The starting design is a 119-residue nanobody with no reliable predicted placement on its target, the CBM39 domain of beta-1,3-glucan-binding protein from Hyphantria cunea.

Starting nanobody: QGQLVESGGGLVQPGGSLRLSCADAGSNFSSYSFAWYRQAPGKERELVARIFIKGFARYADFVKGRFTISRDNAKSTLYLQMNSLKPEDTAMYYCARADYSTSSGSEYWGQGTRVTVSA

Target: YQVPQVTVQALKPRGFKASIPDSPSVSLFVFQGNINRAISKSDIGTISGEILKAKDGRWTFEDPNVELKVGDVVNYYVVVVSNRGGYIKDNLSFTVSALED

In silico complex, binder last:
């Protein structure tokens, strides 16, 4: 298993989403991120969560209250737990270029 | 609001073992992830280990297989088994409970238990 590419969205007037496609072997999706600040793969982020169930074919972390602006950088890592163990994808960043509906 | 109470710290010789416990008096223990942090005098607090809701664990590089984090959801208790202890492991050890509300990534901290490793 390899952690798929993470889809990230900054929303208007506020909100943030990060998601991956579902897979039969996946049982947990973890997102850990900081805004405009570095994150270590062992840290808890200021925007973070563990997602216990896929919905509509995706594992989606949402923070509906976070406010992002163009130029903000979300530094993050994710963990995916499968029947074979935990898989990390770290050293990820997302620069907000536009806010989405 | 639950309190986190650490125990099991003490004085131990190099090469010895200790088991730390963290009791969570609150409800919903099984719905949180937990971590152990440590802070030596004059140093910043650093992560030792983290355990996620489904029991997957991660360790700091300095642990090198010497420590094992575990959780007992029935007893609402987090553990850290520490083996092959070294003088550099001397620190205050804190457990932390991660809040998964979408409003923040904040952690709730215990008061700590002291571990001293000396010849």
């Amino acid at each position: 298993y390899q952690v798929p590419q993470v889809t990230v969205q900054a929303l208007k007037p506020r909100g943030f989403k990060a998601s991956i496609p579902d897979s039969p072997s996946v049982s947990l999706f973890v997102f850990q991120g900081n805004i405009n600040r570095a994150i270590s793969k062992s840290d808890i982020g200021t925007i973070s969560g563990e997602i216990l169930k896929a919905k509509d074919g995706r594992w989606t972390f949402e923070d509906p209250n976070v406010e992002l602006k163009v130029g903000d950088v979300v530094n993050y890592y994710v963990v995916v737990v499968s029947n074979r163990g935990g898989y990390i994808k770290d050293n990820l960043s997302f620069t907000v270029s536009a806010l989405e509906d | 609001q639950g309190q986190l109470v650490e125990s099991g710290g003490g004085l131990v010789q190099p090469g010895g073992s200790l088991r730390l416990s963290c009791a969570d008096a609150g409800s919903n223990f099984s719905s949180y992830s937990f971590a152990w942090y440590r802070q030596a005098p004059g140093k910043e607090r650093e992560l030792v280990a983290r355990i996620f809701i489904k029991g997957f664990a991660r360790y700091a590089d300095f642990v090198k297989g010497r420590f094992t984090i575990s959780r007992d959801n029935a007893k609402s208790t987090l553990y850290l088994q520490m083996n092959s202890l070294k003088p550099e492991d001397t620190a205050m050890y804190y457990c932390a409970r991660a809040d998964y509300s979408t409003s923040s990534g904040s952690e709730y901290w215990g008061q700590g238990t002291r571990v001293t490793v000396s010849a």

Every structure and outcome here is computed, and none is measured in an experiment. Numbering runs sequentially along each chain, not by an antibody scheme, and residues belong to the nanobody unless marked as the target's.

## Design 1: F56G + E107F

What happens when CDR2 loses a phenylalanine and CDR3 gains one?

Prediction: Computed binding goes down with F56G + E107F. Neither this design nor the start has a dependable pose, so contacts cannot explain the drop. The start remains the running best.

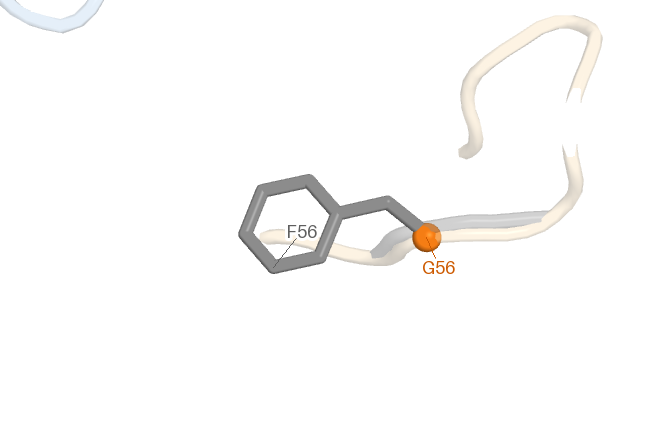
F56G, with the old binder laid onto the new pose, the old side chain gray and the new residue orange; target residues, blue elsewhere, are too distant to draw. Throughout, dashed lines are the polar contacts of just the one model drawn; the text follows the consensus of the predictions, so the two can differ.

## Design 2: K54F

How does an aromatic ring compare with lysine in CDR2?

Prediction: K54F is expected to reduce affinity. It trades a flexible, charged side chain for a hydrophobic ring, but the placement stays too uncertain to say what either touches. K54 is kept.

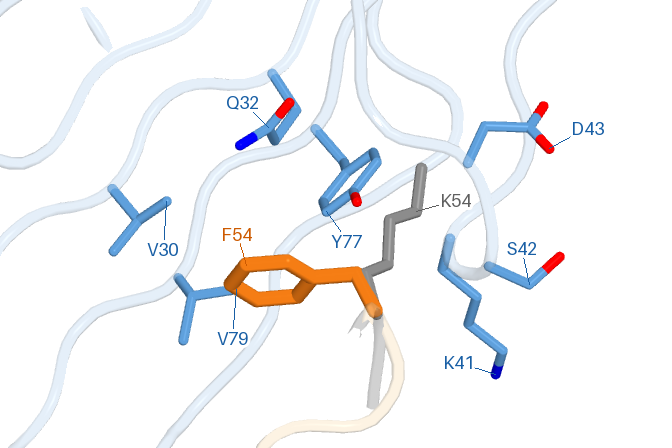
K54F near target V30, Q32, Y77 and V79, with the old binder laid onto the new pose.

## Design 3: E107F

What does the CDR3 mutation from design 1 do alone?

Prediction: E107F comes out behind the start in the prediction. Exchanging this acid for a ring is unfavorable even with F56 intact, though there is no trustworthy pose to show why.

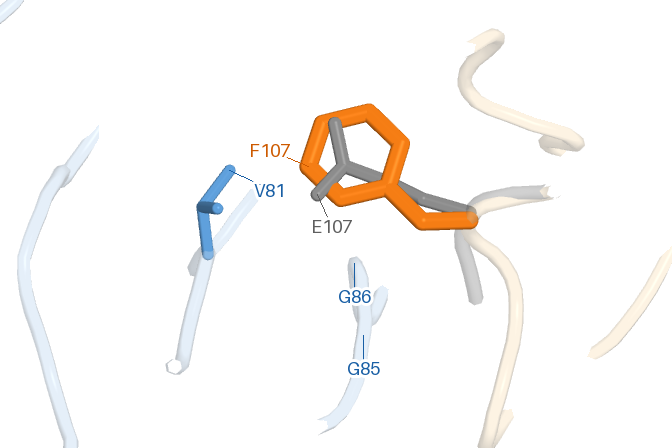
E107F near target V81, G85 and G86, with the old binder laid onto the new pose.

## Design 4: Y59S

What if a CDR2 tyrosine shrinks to serine?

Prediction: Predicted affinity falls with Y59S, which keeps a hydroxyl but removes the ring. The pose is still unresolved, leaving the cause unknown, and the start stays the running best.

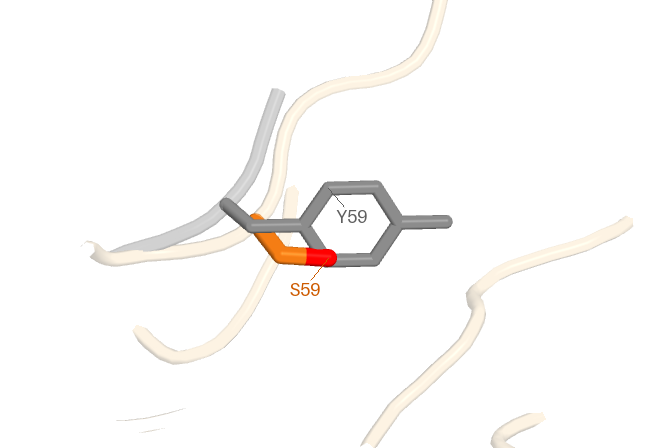
Y59S, with the old binder laid onto the new pose and no target residue near enough to draw.

## Design 5: F52Y + T102G

What follows from adding a hydroxyl in CDR2 and removing a side chain in CDR3?

Prediction: Computed binding goes up sharply with F52Y + T102G, and the pair becomes the running best. The nanobody now takes a definite position against the target's strands. Y52 rests on target V30 and V79 and hydrogen-bonds to target Q32, while G102 makes no lasting contact.

Tyrosine suits such a mixed patch, offering a ring to the valines and a hydroxyl to the amide. Glycine may help CDR3 bend into place, however, so neither mutation can take sole credit.

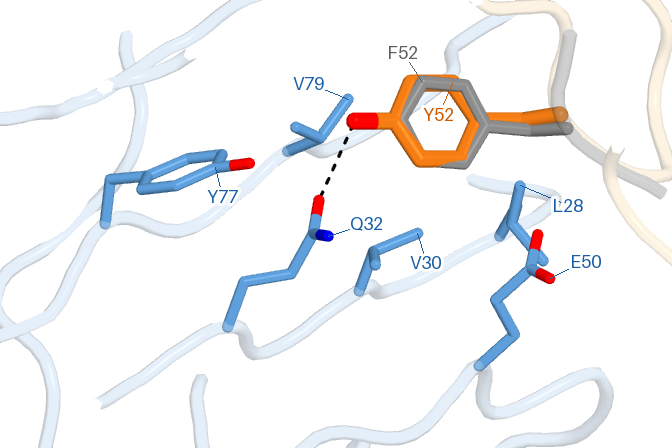
F52Y among target L28, V30, Q32, E50, Y77 and V79.

## Design 6: K54I + S104L

Do more hydrophobic side chains in CDR2 and CDR3 matter?

Prediction: K54I + S104L leaves predicted affinity about the same. K54 lies against target L28, and I54 also reaches target S27 and V81. L104 leans on target T46, which serine only grazes. Elsewhere R50 gains contacts, but Y52 loses its hold on target Q32 and V79, so gains and losses may cancel. Neither mutation is kept.

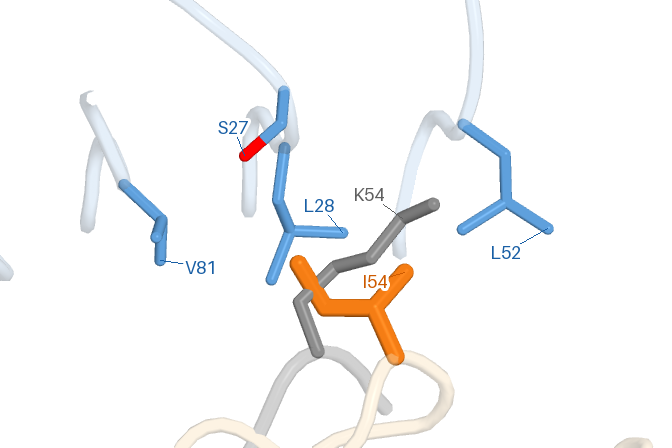
K54I beside target S27, L28, L52 and V81.

## Design 7: S103G

What does another glycine do next to G102 in CDR3?

Prediction: Predicted affinity rises slightly, and S103G is carried forward. Serine brushes target T46, and glycine brushes both that residue and target D63. Nearby, the backbone of G105 gains a hydrogen bond to target S48. The benefit may be indirect, with a more pliable loop fitting better against the strand.

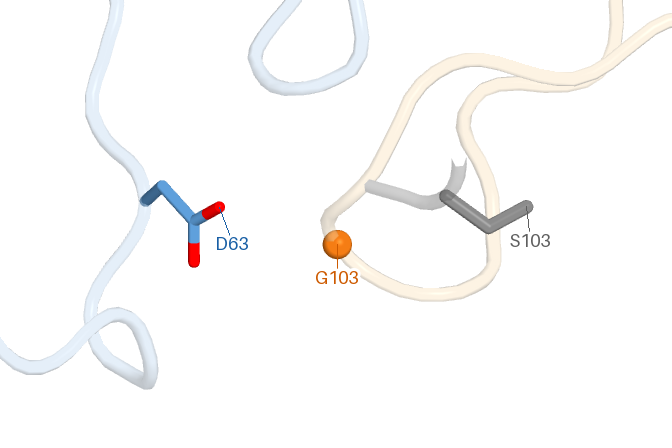
S103G near target D63, with the old binder laid onto the new pose.

## Design 8: A98I

How does a larger, branched side chain fare at the start of CDR3?

Prediction: A98I comes out slightly ahead in the prediction and joins the running best. Alanine hardly reaches target I44, a loop residue, whereas isoleucine nestles against it in a natural hydrophobic pairing. R50 also gains a hydrogen bond to the backbone of target S42. Y52 loses its bond to target Q32 and Y100 leaves target I44, which may limit the gain.

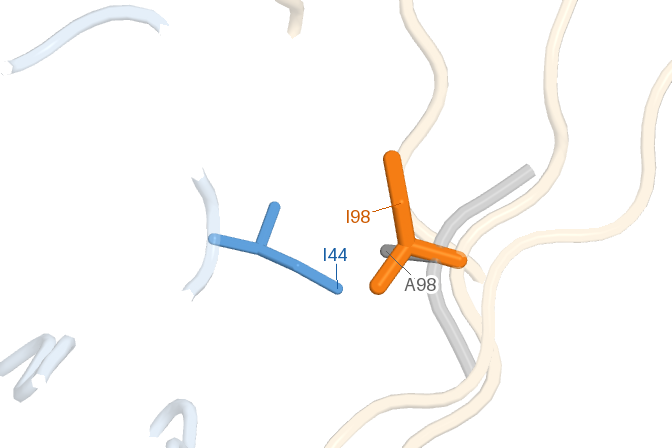
A98I beside target I44.

## Design 9: Y100N + S104I

What if CDR3 trades a tyrosine for asparagine and a serine for isoleucine?

Prediction: Y100N + S104I is expected to reduce affinity greatly, and both are dropped. Y100 lies across target S48, G49 and E50 and hydrogen-bonds to target Q32. The shorter N100 bonds to target E50 but no longer reaches target Q32 or S48. I104 meets target P64, giving up serine's hydrogen bonds to target D63 and the target S48 backbone. I98 also leaves target I44.

A glycine in a strand leaves a flat surface that a ring can cover, so losing tyrosine is a plausible cause, though the pair does not isolate it.

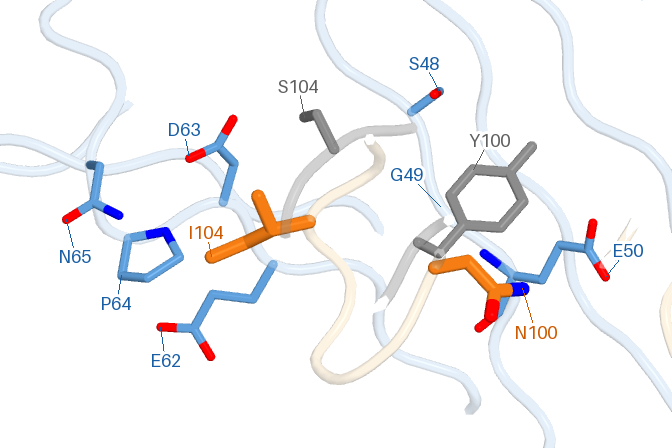
Y100N + S104I near target S48, G49, E50, D63 and P64.

## Design 10: S33T

Does an extra methyl group in CDR1 make a difference?

Prediction: Computed binding holds about level with S33T. Both side chains carry a hydroxyl, and both hydrogen-bond to target E50, which probably explains the tolerance. R50 gains hydrogen bonds while I53 loses contact with target E50. The running best keeps S33.

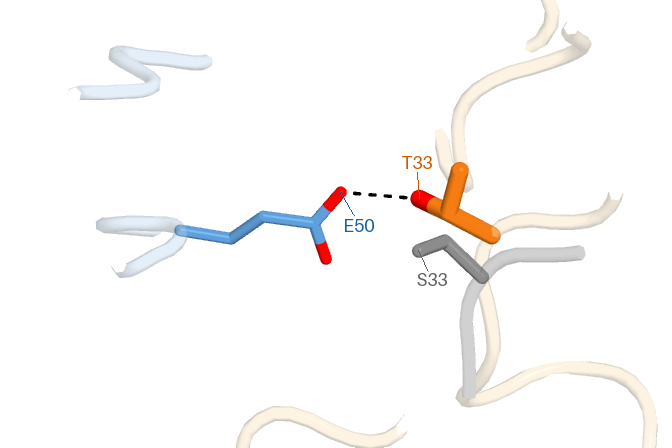
S33T beside target E50.

## Design 11: R58I + E107Q

What comes of removing a positive charge from CDR2 and a negative one from CDR3?

Prediction: Predicted affinity increases with R58I + E107Q, making this the running best. R58 hydrogen-bonds to target Y77 and the backbone of target K41, while I58 only skims target K41 and I88. R50 takes over both bonds, and Y52 regains its bond to target Q32. Q107 sits against target I44, as E107 does.

One arginine may serve this site better than two, and a neutral amide may be easier than an acid to place beside isoleucine. Their contributions cannot be separated here.

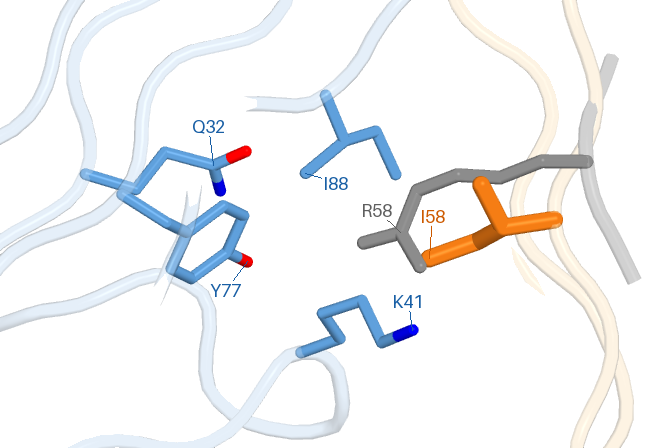
R58I near target Q32, K41, Y77 and I88.

## Design 12: S33A + K54I

What happens when CDR1 loses a hydroxyl and isoleucine returns to position 54 in CDR2?

Prediction: Computed binding goes down steeply with S33A + K54I, so neither is kept. Alanine cannot make serine's hydrogen bond to target E50. I54 retains lysine's contacts with target L28 and V81 and adds target S27, but Y52 loses target Q32 and V79. Since K54I is part of a neutral pair in design 6, suspicion falls on S33A, although the backgrounds differ.

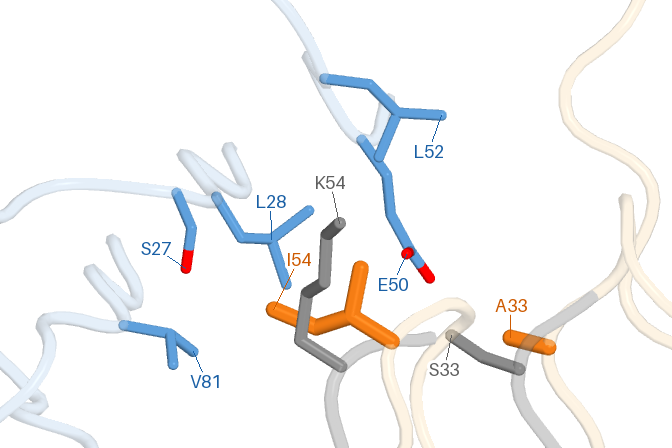
S33A + K54I near target S27, L28, E50, L52 and V81.

## Design 13: S104G

What if the glycine stretch in CDR3 grows longer?

Prediction: Predicted affinity is essentially unchanged by S104G. In the running best, S104 has only glancing contact with target T46 and S48. Glycine forms a backbone-to-backbone hydrogen bond with target S48, perhaps offset by the cost of ordering a floppier loop. S104 stays.

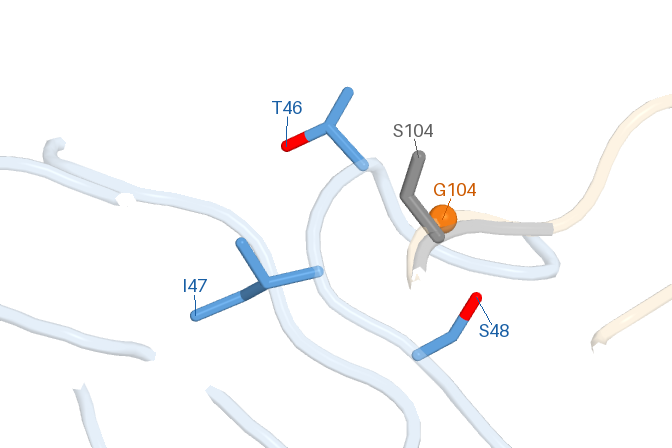
S104G beside target T46, I47 and S48.

## Design 14: S104Y

How does a bulky ring fare at the same position?

Prediction: S104Y comes out roughly even in the prediction and is not adopted. Tyrosine extends serine's light contacts with target T46 and S48 to target D63 and N65 without settling against any. Tolerance of both glycine and tyrosine suggests a position at the rim of the interface.

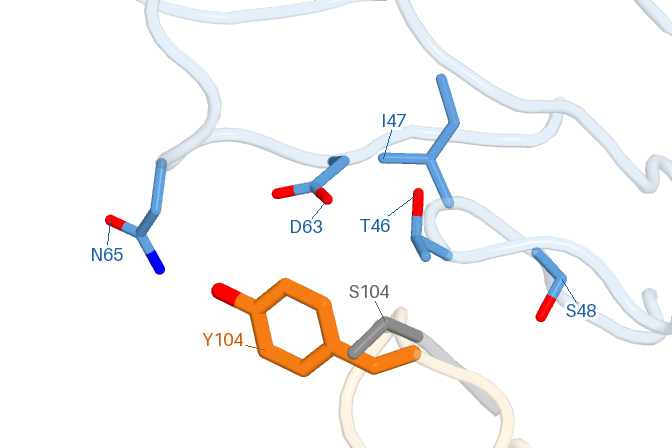
S104Y near target T46, S48, D63 and N65.

## Design 15: S33R

What does a long, positively charged side chain do in CDR1?

Prediction: Predicted affinity decreases greatly with S33R, and the running best stands. In place of serine's hydrogen bond, arginine forms a salt bridge with target E50 and bonds to target S48. Yet CDR2 loses nonpolar contacts: Y52 with target V79, I53 with target L52, and K54 with target V81. Accommodating arginine probably displaces its neighbors, costing more than the charge pair returns.

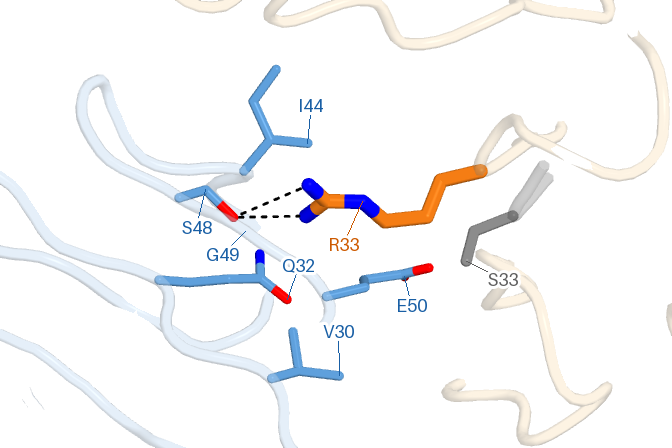
S33R near target Q32, S48, G49 and E50.

## Design 16: F56D + S104F

What if a CDR2 ring becomes an acid while CDR3 gains a ring?

Prediction: F56D + S104F comes out far behind in the prediction and is discarded. F56 covers target V79, V81, G86 and I88, whereas aspartate retains only target V81. F104 presses on target T46, which serine merely brushes. Framework residues gain contacts with target S42, while R50 and Y52 lose hydrogen bonds. Since position 104 tolerates tyrosine, the likelier cause is a charge replacing the ring on a hydrophobic patch, though F56D is not tested alone.

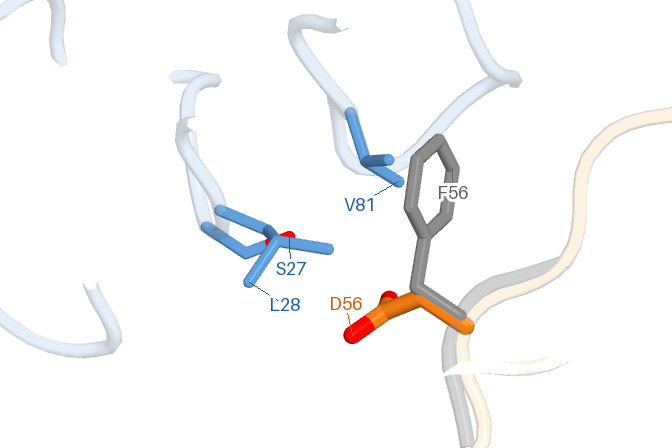
F56D near target S27, L28 and V81, with the old binder laid onto the new pose.

## What this target wants

The overall best is design 11, which carries F52Y + R58I + A98I + T102G + S103G + E107Q. Its predicted affinity is far above that of the start, and its interface is modelled with confidence.

Final nanobody: QGQLVESGGGLVQPGGSLRLSCADAGSNFSSYSFAWYRQAPGKERELVARIYIKGFAIYADFVKGRFTISRDNAKSTLYLQMNSLKPEDTAMYYCARIDYSGGSGSQYWGQGTRVTVSA

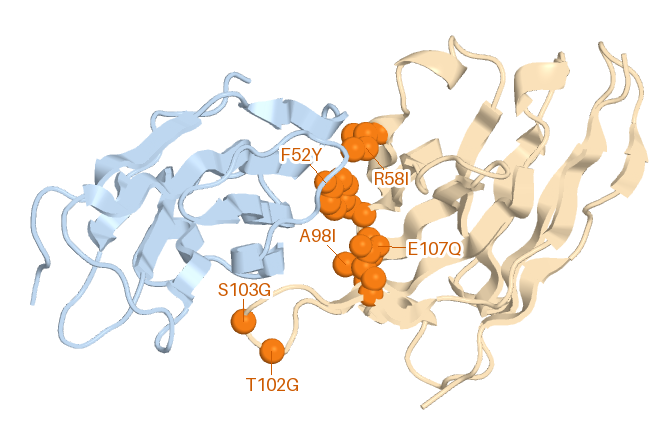
The whole final complex, with the target pale blue, the binder pale orange and side chains that differ from the start as orange spheres.

The predictions favor aromatic side chains spread across the target's strands. Y52 covers target V30 and V79, Y100 lies along target S48 to E50, and both hydrogen-bond to target Q32. F56 occupies the hydrophobic patch around target V79, V81 and I88, with I53 and K54 extending the contact to target L52 and L28.

Around these rings, they favor a small hydroxyl side chain at position 33 for target E50, and an arginine at 50 for target Y77 and the backbone of target K41 and S42. Framework L47 also meets target S42, while hydrophobic I98 and neutral Q107 flank target I44. A glycine-rich CDR3 appears to help the G105 backbone reach target S48, and position 104 accepts varied sizes.

The predictions argue against arginine at 33 and, less certainly because the mutations come in pairs, against removing that position's hydroxyl or the rings at 56 and 100. They favor keeping this core seated over adding new contacts at its expense.